Biochemist: The target is a RelE/StbE family mRNA interferase toxin from a type II toxin-antitoxin system of Thermodesulfobacteriota: MVWTVKYTISFQKNVQKLDRSVQKKIKCFFEQTELIENPRQKGKPLTANLSGLWRYRIEDYRIICEIQDSEMIVLALRVGHRDKVYKKSFT

The starting design is a 90-residue minibinder: MSQEELVQAHKRNITRNFERLGDELVERLRRGESIDALFEEAERVVDRFIAAAIRNPALSDDEKDRVLDAIYAAQDAVLDRIYAVEAELQ

This is the structural model for those sequences.
């Protein structure tokens, strides 16, 4: 049983602004067998409950998704880039 | 309220809350709490603000992008404050 990944117009617009290599990495991330079989195996929920929102990390990029269990859809909503990372104790 | 006024109100709210967060986290650092724990708390607060912005039906897609940018900038400012105080304490 596999999940379908869908992209909002806003997500597509923002991804198109990124370097082509980053676009490819995002595409490859969402094509992983591990992800489409169990989207919660990676990433973290944004809140403990209720929002349905999930966050994945791809290098310095953060991808915000909505996991829609009843439709078996992972809906990619936003991509953000963090310019600063405190790396001394964290990845 | 105009589109620009709405975004600026959200930015002011973010700034106010993250300045308060920074004050609290700096105080906890000075009392000897782990910098790792403080950064994790900041990340939890950031995640709550992001979730609230994404779910806000009054914000357009473009406005949500601007608000998220403001949240990340506010996080960066808090992390900079914590790091500067850590260096001072060394």

How does it sit?

Structural biologist: Every structure and outcome here is a computer prediction, not a measurement. The binder lays its second and third helices across the target's strands and loops. Its Ile50 and Ile54 rest among target Leu46, Leu53 and Ile64, while its Glu43, Asp47, Asp61 and Asp65 pair with target arginines.

Biochemist: The first variant changes binder Asn17 to Ser and Tyr72 to Trp.

Structural biologist: Asn17, in the first helix, has no lasting target contact; Tyr72, in the third, leans on target Arg82. The pair is predicted to be beneficial and becomes the template, the design later substitutions build on. Ser17 stays free, while Trp72 lies against target Arg62, Ile64 and Gly80. The larger ring probably covers that surface better, though it is not tested alone.

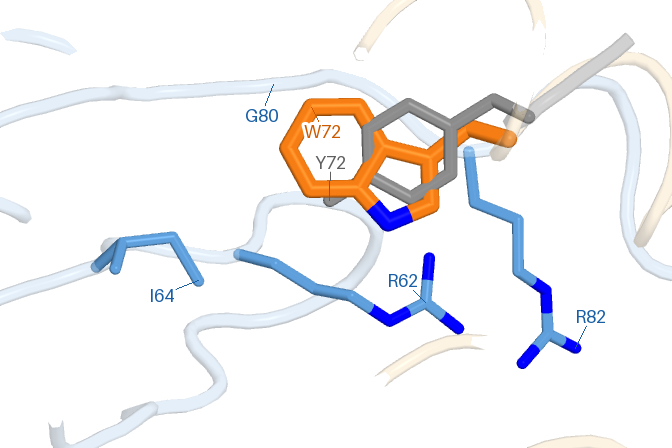
Tyr72 to Trp, with the old side chain gray, the new one orange, and target Arg62, Ile64, Gly80 and Arg82 blue. In every panel, a dashed line is a polar contact in that particular model; some don't hold up in repeat predictions, and the text doesn't count them.

Biochemist: What about binder Arg55 to Leu, Trp72 to Phe and Asp76 to Tyr?

Structural biologist: In the second helix, Arg55 touches target Leu53, hydrogen-bonds to the Ser51 backbone and pairs with Glu66. Trp72 covers its new patch, and Asp76 pairs with target Arg82. This variant ranks worse. Leu55 keeps only the Leu53 contact, Phe72 moves to target Arg78 and Gly80, and Tyr76 finds no partner. Lost polar links and the smaller ring could both contribute.

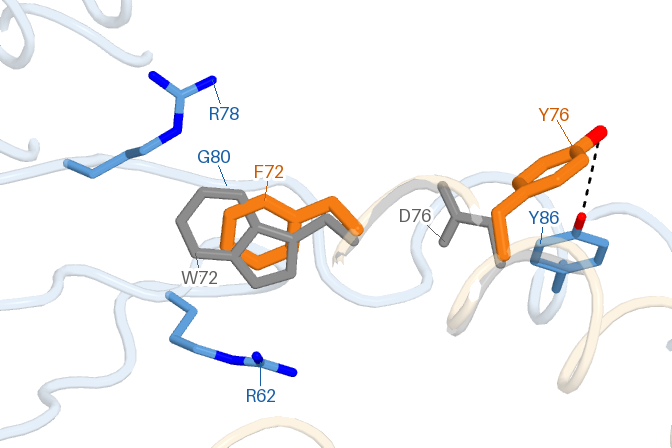
Asp76 to Tyr and Trp72 to Phe, with the old binder overlaid on the new pose, near target Arg62, Arg78, Gly80 and Tyr86.

Biochemist: And binder Glu40 to Asn with Asp65 to Glu?

Structural biologist: Glu40 has no regular partner; Asp65, in the third helix, hydrogen-bonds to target Asn14 and forms a salt bridge with Arg78. The combination is predicted to be deleterious. Glu65 still touches Arg78 but makes neither polar link, perhaps because the longer chain misplaces its carboxylate.

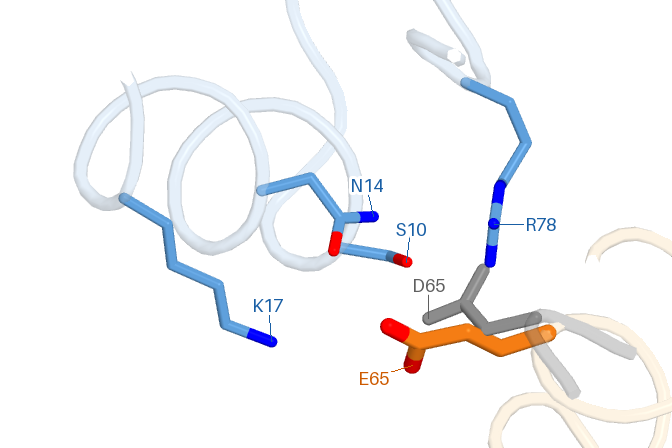
Asp65 to Glu beside target Ser10, Asn14, Lys17 and Arg78.

Biochemist: Suppose binder Ile54 goes to Ser and Asp61 to Tyr.

Structural biologist: Ile54 nestles against target Leu53 and Ile64, and Asp61 pairs with Arg78. The result ranks far worse, with no reliable placement of the binder. Small, polar serine would plausibly leave that hydrophobic patch uncovered, but Tyr61 may share the blame.

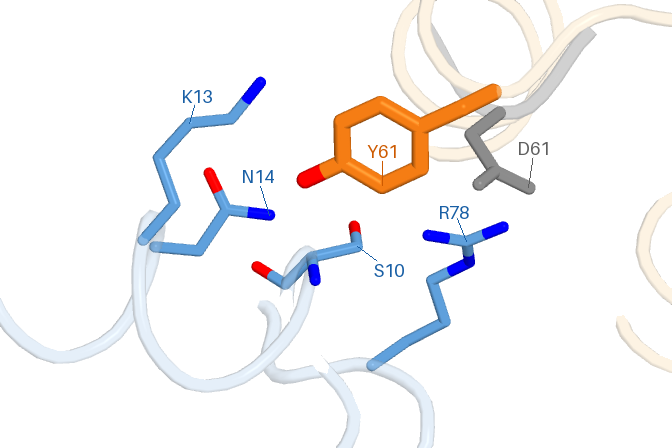
Asp61 to Tyr, overlaid on the template's pose, near target Ser10, Lys13, Asn14 and Arg78.

Biochemist: How about binder Trp72 to Tyr with Gln75 to Lys?

Structural biologist: Trp72 spans target Arg62, Ile64 and Gly80, while Gln75 only grazes Arg62 and Arg82. These are predicted to be roughly neutral, so the template stays. Tyr72 meets target Arg62, Gly80 and His81. Lys75 pairs with target Asp83 but sits near the positive Arg62, so gains and losses may cancel.

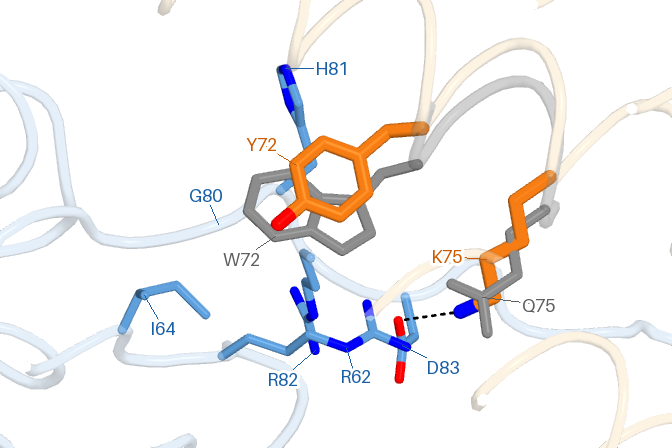
Trp72 to Tyr and Gln75 to Lys among target Arg62, Ile64, Gly80, His81, Arg82 and Asp83.

Biochemist: Take binder Asp47 to Asn, Lys64 to Phe and Asp65 to Glu.

Structural biologist: Asp47, in the second helix, touches target Leu46 and pairs with target Arg55. Lys64 brushes target Arg78, and Asp65 links to Asn14 and Arg78. The set is predicted to be strongly deleterious, leaving the binder's position uncertain. Asparagine cannot form Asp47's salt bridge, a possible cause, although Glu65 also appears in an earlier setback.

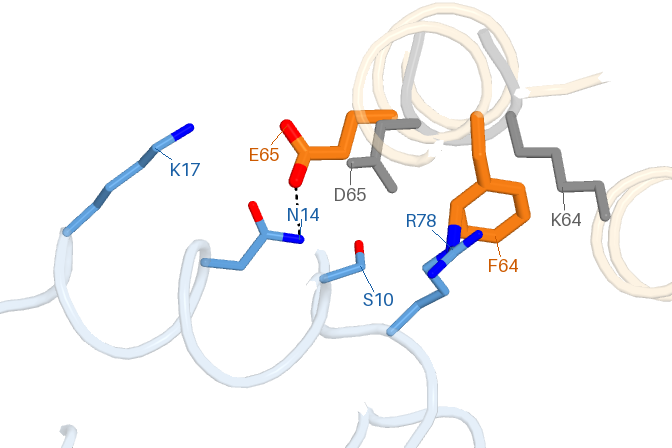
Asp65 to Glu and Lys64 to Phe near target Ser10, Asn14, Lys17 and Arg78.

Biochemist: What happens with binder Leu68 to Val and Glu86 to Tyr?

Structural biologist: Leu68 rests on target Arg78; Glu86, late in the third helix, holds nothing on the target. This ranks better, and both are carried forward. Val68 only skims Arg78, while the new tyrosine meets target Phe90, as does binder Ile35. Added hydrophobic contact there may outweigh the salt bridges that binder Asp61 and Asp62 lose.

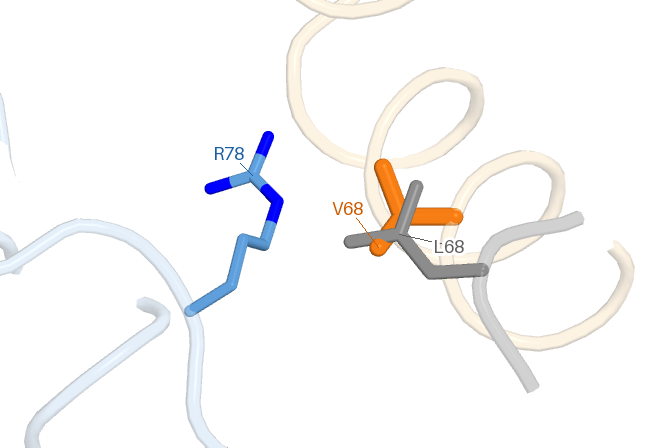
Leu68 to Val beside target Arg78.

Biochemist: Now binder Phe39 to Leu, Asp65 to Leu and Ile71 to Thr.

Structural biologist: Phe39 contacts target Tyr86 and Phe90, Asp65 now links to Ser10 and Arg78, and Ile71 makes no stable target contact. Together they are predicted to be beneficial, giving a new template. Leu39 and Thr71 have no partners, Leu65 lies along target Arg78, and binder Asp69 takes over the salt bridge. Arginine offers a hydrocarbon stem and a charged tip, and serving each with a different residue may suit it.

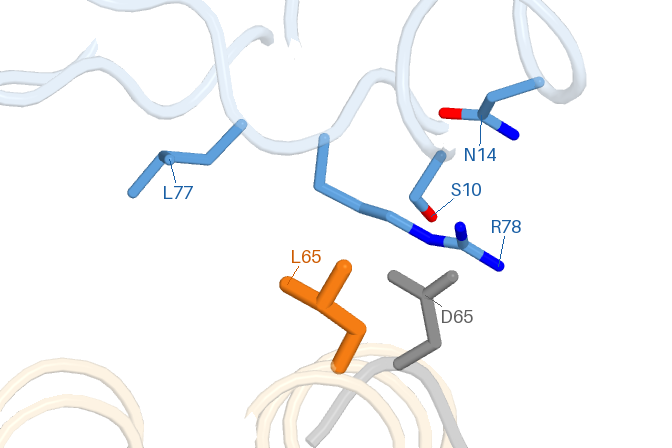
Asp65 to Leu near target Ser10, Asn14, Leu77 and Arg78.

Biochemist: What of binder Ala37 to Val with Trp72 to Ser?

Structural biologist: Ala37 does not engage the target, whereas Trp72 now reaches target Arg62, Ile64, Arg78, Val79 and Gly80. The variant ranks far worse, and no dependable complex emerges. Serine is probably much too small to replace the ring.

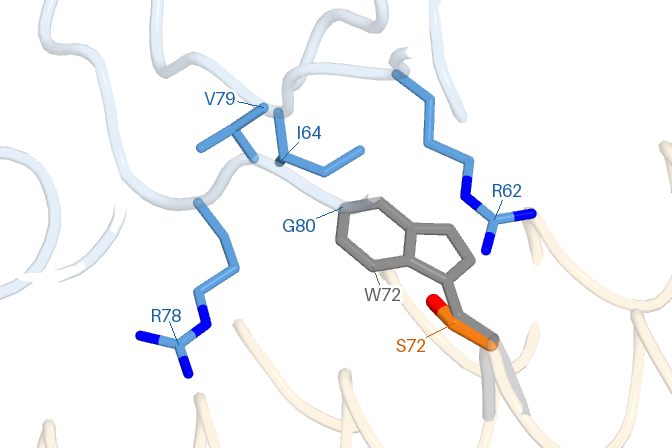
Trp72 to Ser, overlaid on the template's pose, facing target Arg62, Ile64, Arg78, Val79 and Gly80.

Biochemist: And binder Leu65 to Asp, Trp72 to Ser and Leu79 to Met?

Structural biologist: Leu65 lies on target Arg78, Trp72 fills its broad patch, and Leu79 lightly touches Arg82. The prediction is strongly deleterious, and the binder shifts. Asp65 links to target Asn14 and Arg78 and Met79 reaches target Tyr86, but Ser72 holds nothing. With both Ser72 variants faring badly, the missing ring is the likeliest cause.

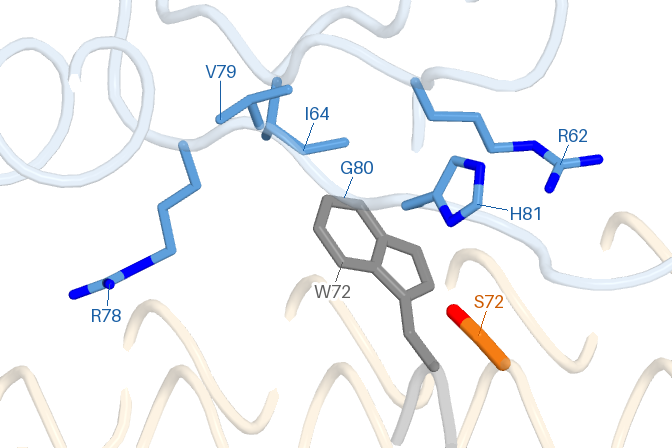
Trp72 to Ser beside target Arg62, Ile64, Arg78, Val79, Gly80 and His81.

Biochemist: Consider binder Asp47 to Leu with Asp69 to Ser.

Structural biologist: These aspartates pair with target Arg55 and Arg78, respectively. Replacing them ranks far worse, and the binder cannot be placed with confidence. Neither new side chain is charged, so those arginines presumably go without these partners.

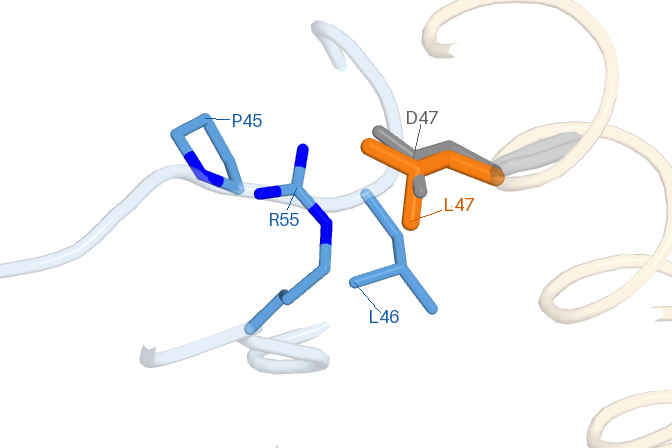
Asp47 to Leu, overlaid on the template's pose, near target Pro45, Leu46 and Arg55.

Biochemist: How do binder Glu43 to Trp, Arg55 to Asn and Leu65 to Tyr fare?

Structural biologist: Glu43 pairs with target Arg55. The binder's own Arg55 engages target Ser51, Leu53 and Glu66, and Leu65 touches Arg78. The trio is predicted to be strongly deleterious, with no trustworthy arrangement. Lost charges or crowding by the new rings could explain it.

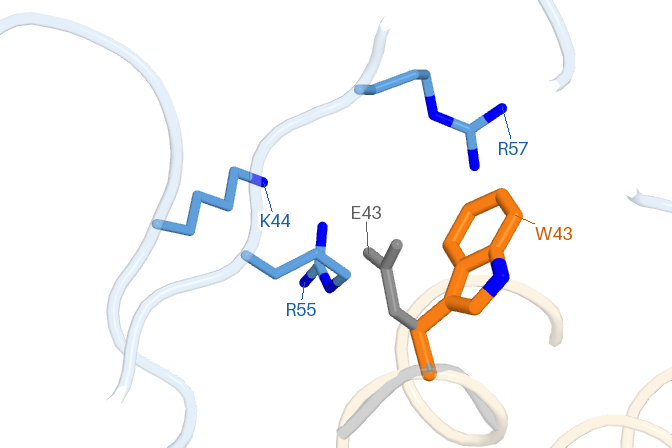
Glu43 to Trp, overlaid on the template's pose, near target Lys44, Arg55 and Arg57.

Biochemist: What about binder Asp47 to Phe and Val68 to Ala?

Structural biologist: Asp47 sits against target Leu46 and Arg55, while Val68 hardly reaches Arg78. This ranks far worse, and the docking is unresolved. Since Val68 offers little contact, I suspect the swap of a carboxylate for a bulky ring.

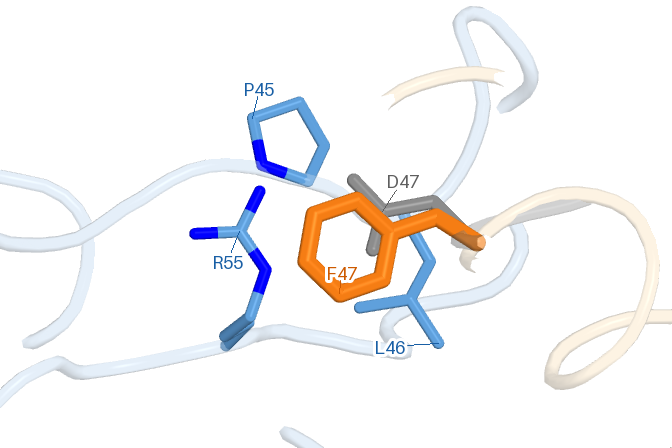
Asp47 to Phe, overlaid on the template's pose, beside target Pro45, Leu46 and Arg55.

Biochemist: And binder Asp47 to Leu with Arg55 to Gln?

Structural biologist: Asp47 forms a salt bridge with target Arg55, and binder Arg55 with target Glu66. The pair is predicted to be strongly deleterious, without a credible bound structure. Leucine could suit target Leu46, but apparently that cannot make up for the missing charges.

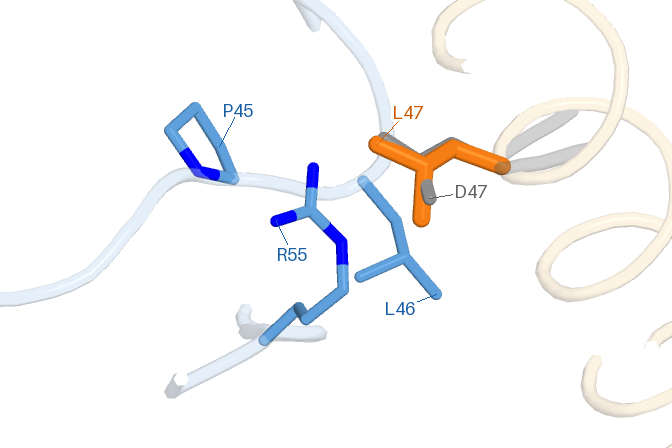
Asp47 to Leu, overlaid on the template's pose, with target Pro45, Leu46 and Arg55.

Biochemist: Try binder Glu43 to Ser, Asp47 to Gly and Asp69 to Trp.

Structural biologist: Glu43 and Asp47 share target Arg55, and Asp69 pairs with Arg78. The variant ranks far worse and finds no convincing position. It strips acids from a basic surface, and glycine may also loosen the helix. Every variant lacking Asp47 does badly, though none changes it alone.

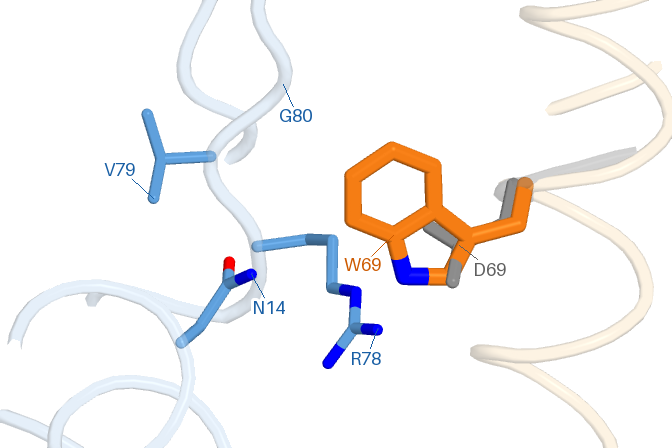
Asp69 to Trp, overlaid on the template's pose, near target Asn14, Arg78, Val79 and Gly80.

Biochemist: What about binder Thr15 to Arg with Leu65 to Met?

Structural biologist: Thr15, in the first helix, has no persistent target contact, and Leu65 rests on target Arg78. This ranks better and is kept. Arg15 remains free, while Met65 reaches both target Leu77 and Arg78, and Val68 settles against Arg78. Binder Arg55 gives up target Leu53 and Glu66 but still hydrogen-bonds to Ser51. Methionine's flexible reach may explain the gain, though Arg15 could contribute.

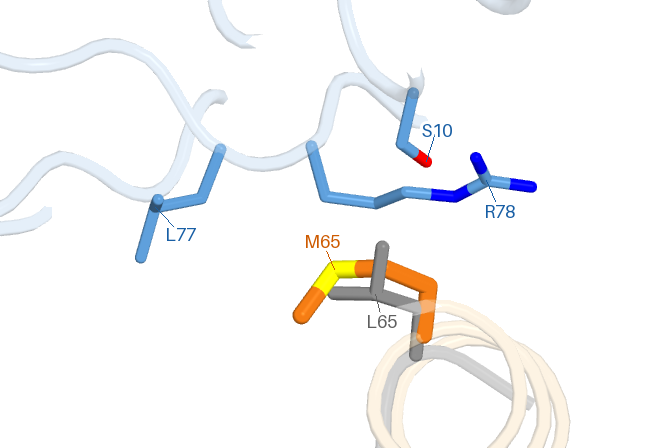
Leu65 to Met near target Ser10, Leu77 and Arg78.

Biochemist: Which design is best overall?

Structural biologist: That last variant, which ranks far better than the start and has a confidently predicted interface. It carries Arg15, Ser17, Leu39, Met65, Val68, Thr71, Trp72 and Tyr86: MSQEELVQAHKRNIRRSFERLGDELVERLRRGESIDALLEEAERVVDRFIAAAIRNPALSDDEKMRVVDATWAAQDAVLDRIYAVYAELQ

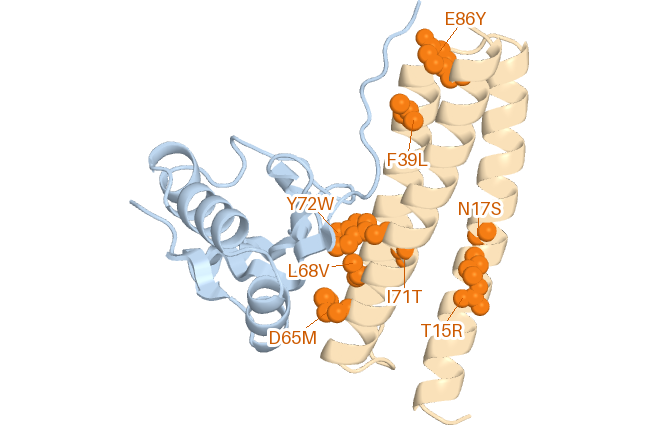
The final complex, with the target pale blue, the binder pale orange and side chains that differ from the start as orange spheres.

Biochemist: So what does this target want from a binder?

Structural biologist: The predictions favor hydrophobic contact bordered by acids, though no substitution is tested alone. Binder Ile50 and Ile54 cover the patch around target Leu46, Leu53 and Ile64. Position 72 wants a large aromatic against target Arg62, Ile64 and Gly80, with tryptophan in the best design and tyrosine a possible alternative. Position 65 suits methionine or leucine along target Arg78, provided, it seems, that an acid such as Asp69 is nearby. Binder Leu79, Tyr83 and Tyr86 extend the contact to target Tyr86 and Phe90.

The favored acids are binder Glu43 and Asp47 facing target Arg55, Asp69 facing Arg78, and Asp76 facing Arg62. The predictions argue against neutralizing these, especially Asp47, and against serine at 54 or 72. Replacing binder Arg55 or putting glutamate at 65 also appears only in variants that rank worse.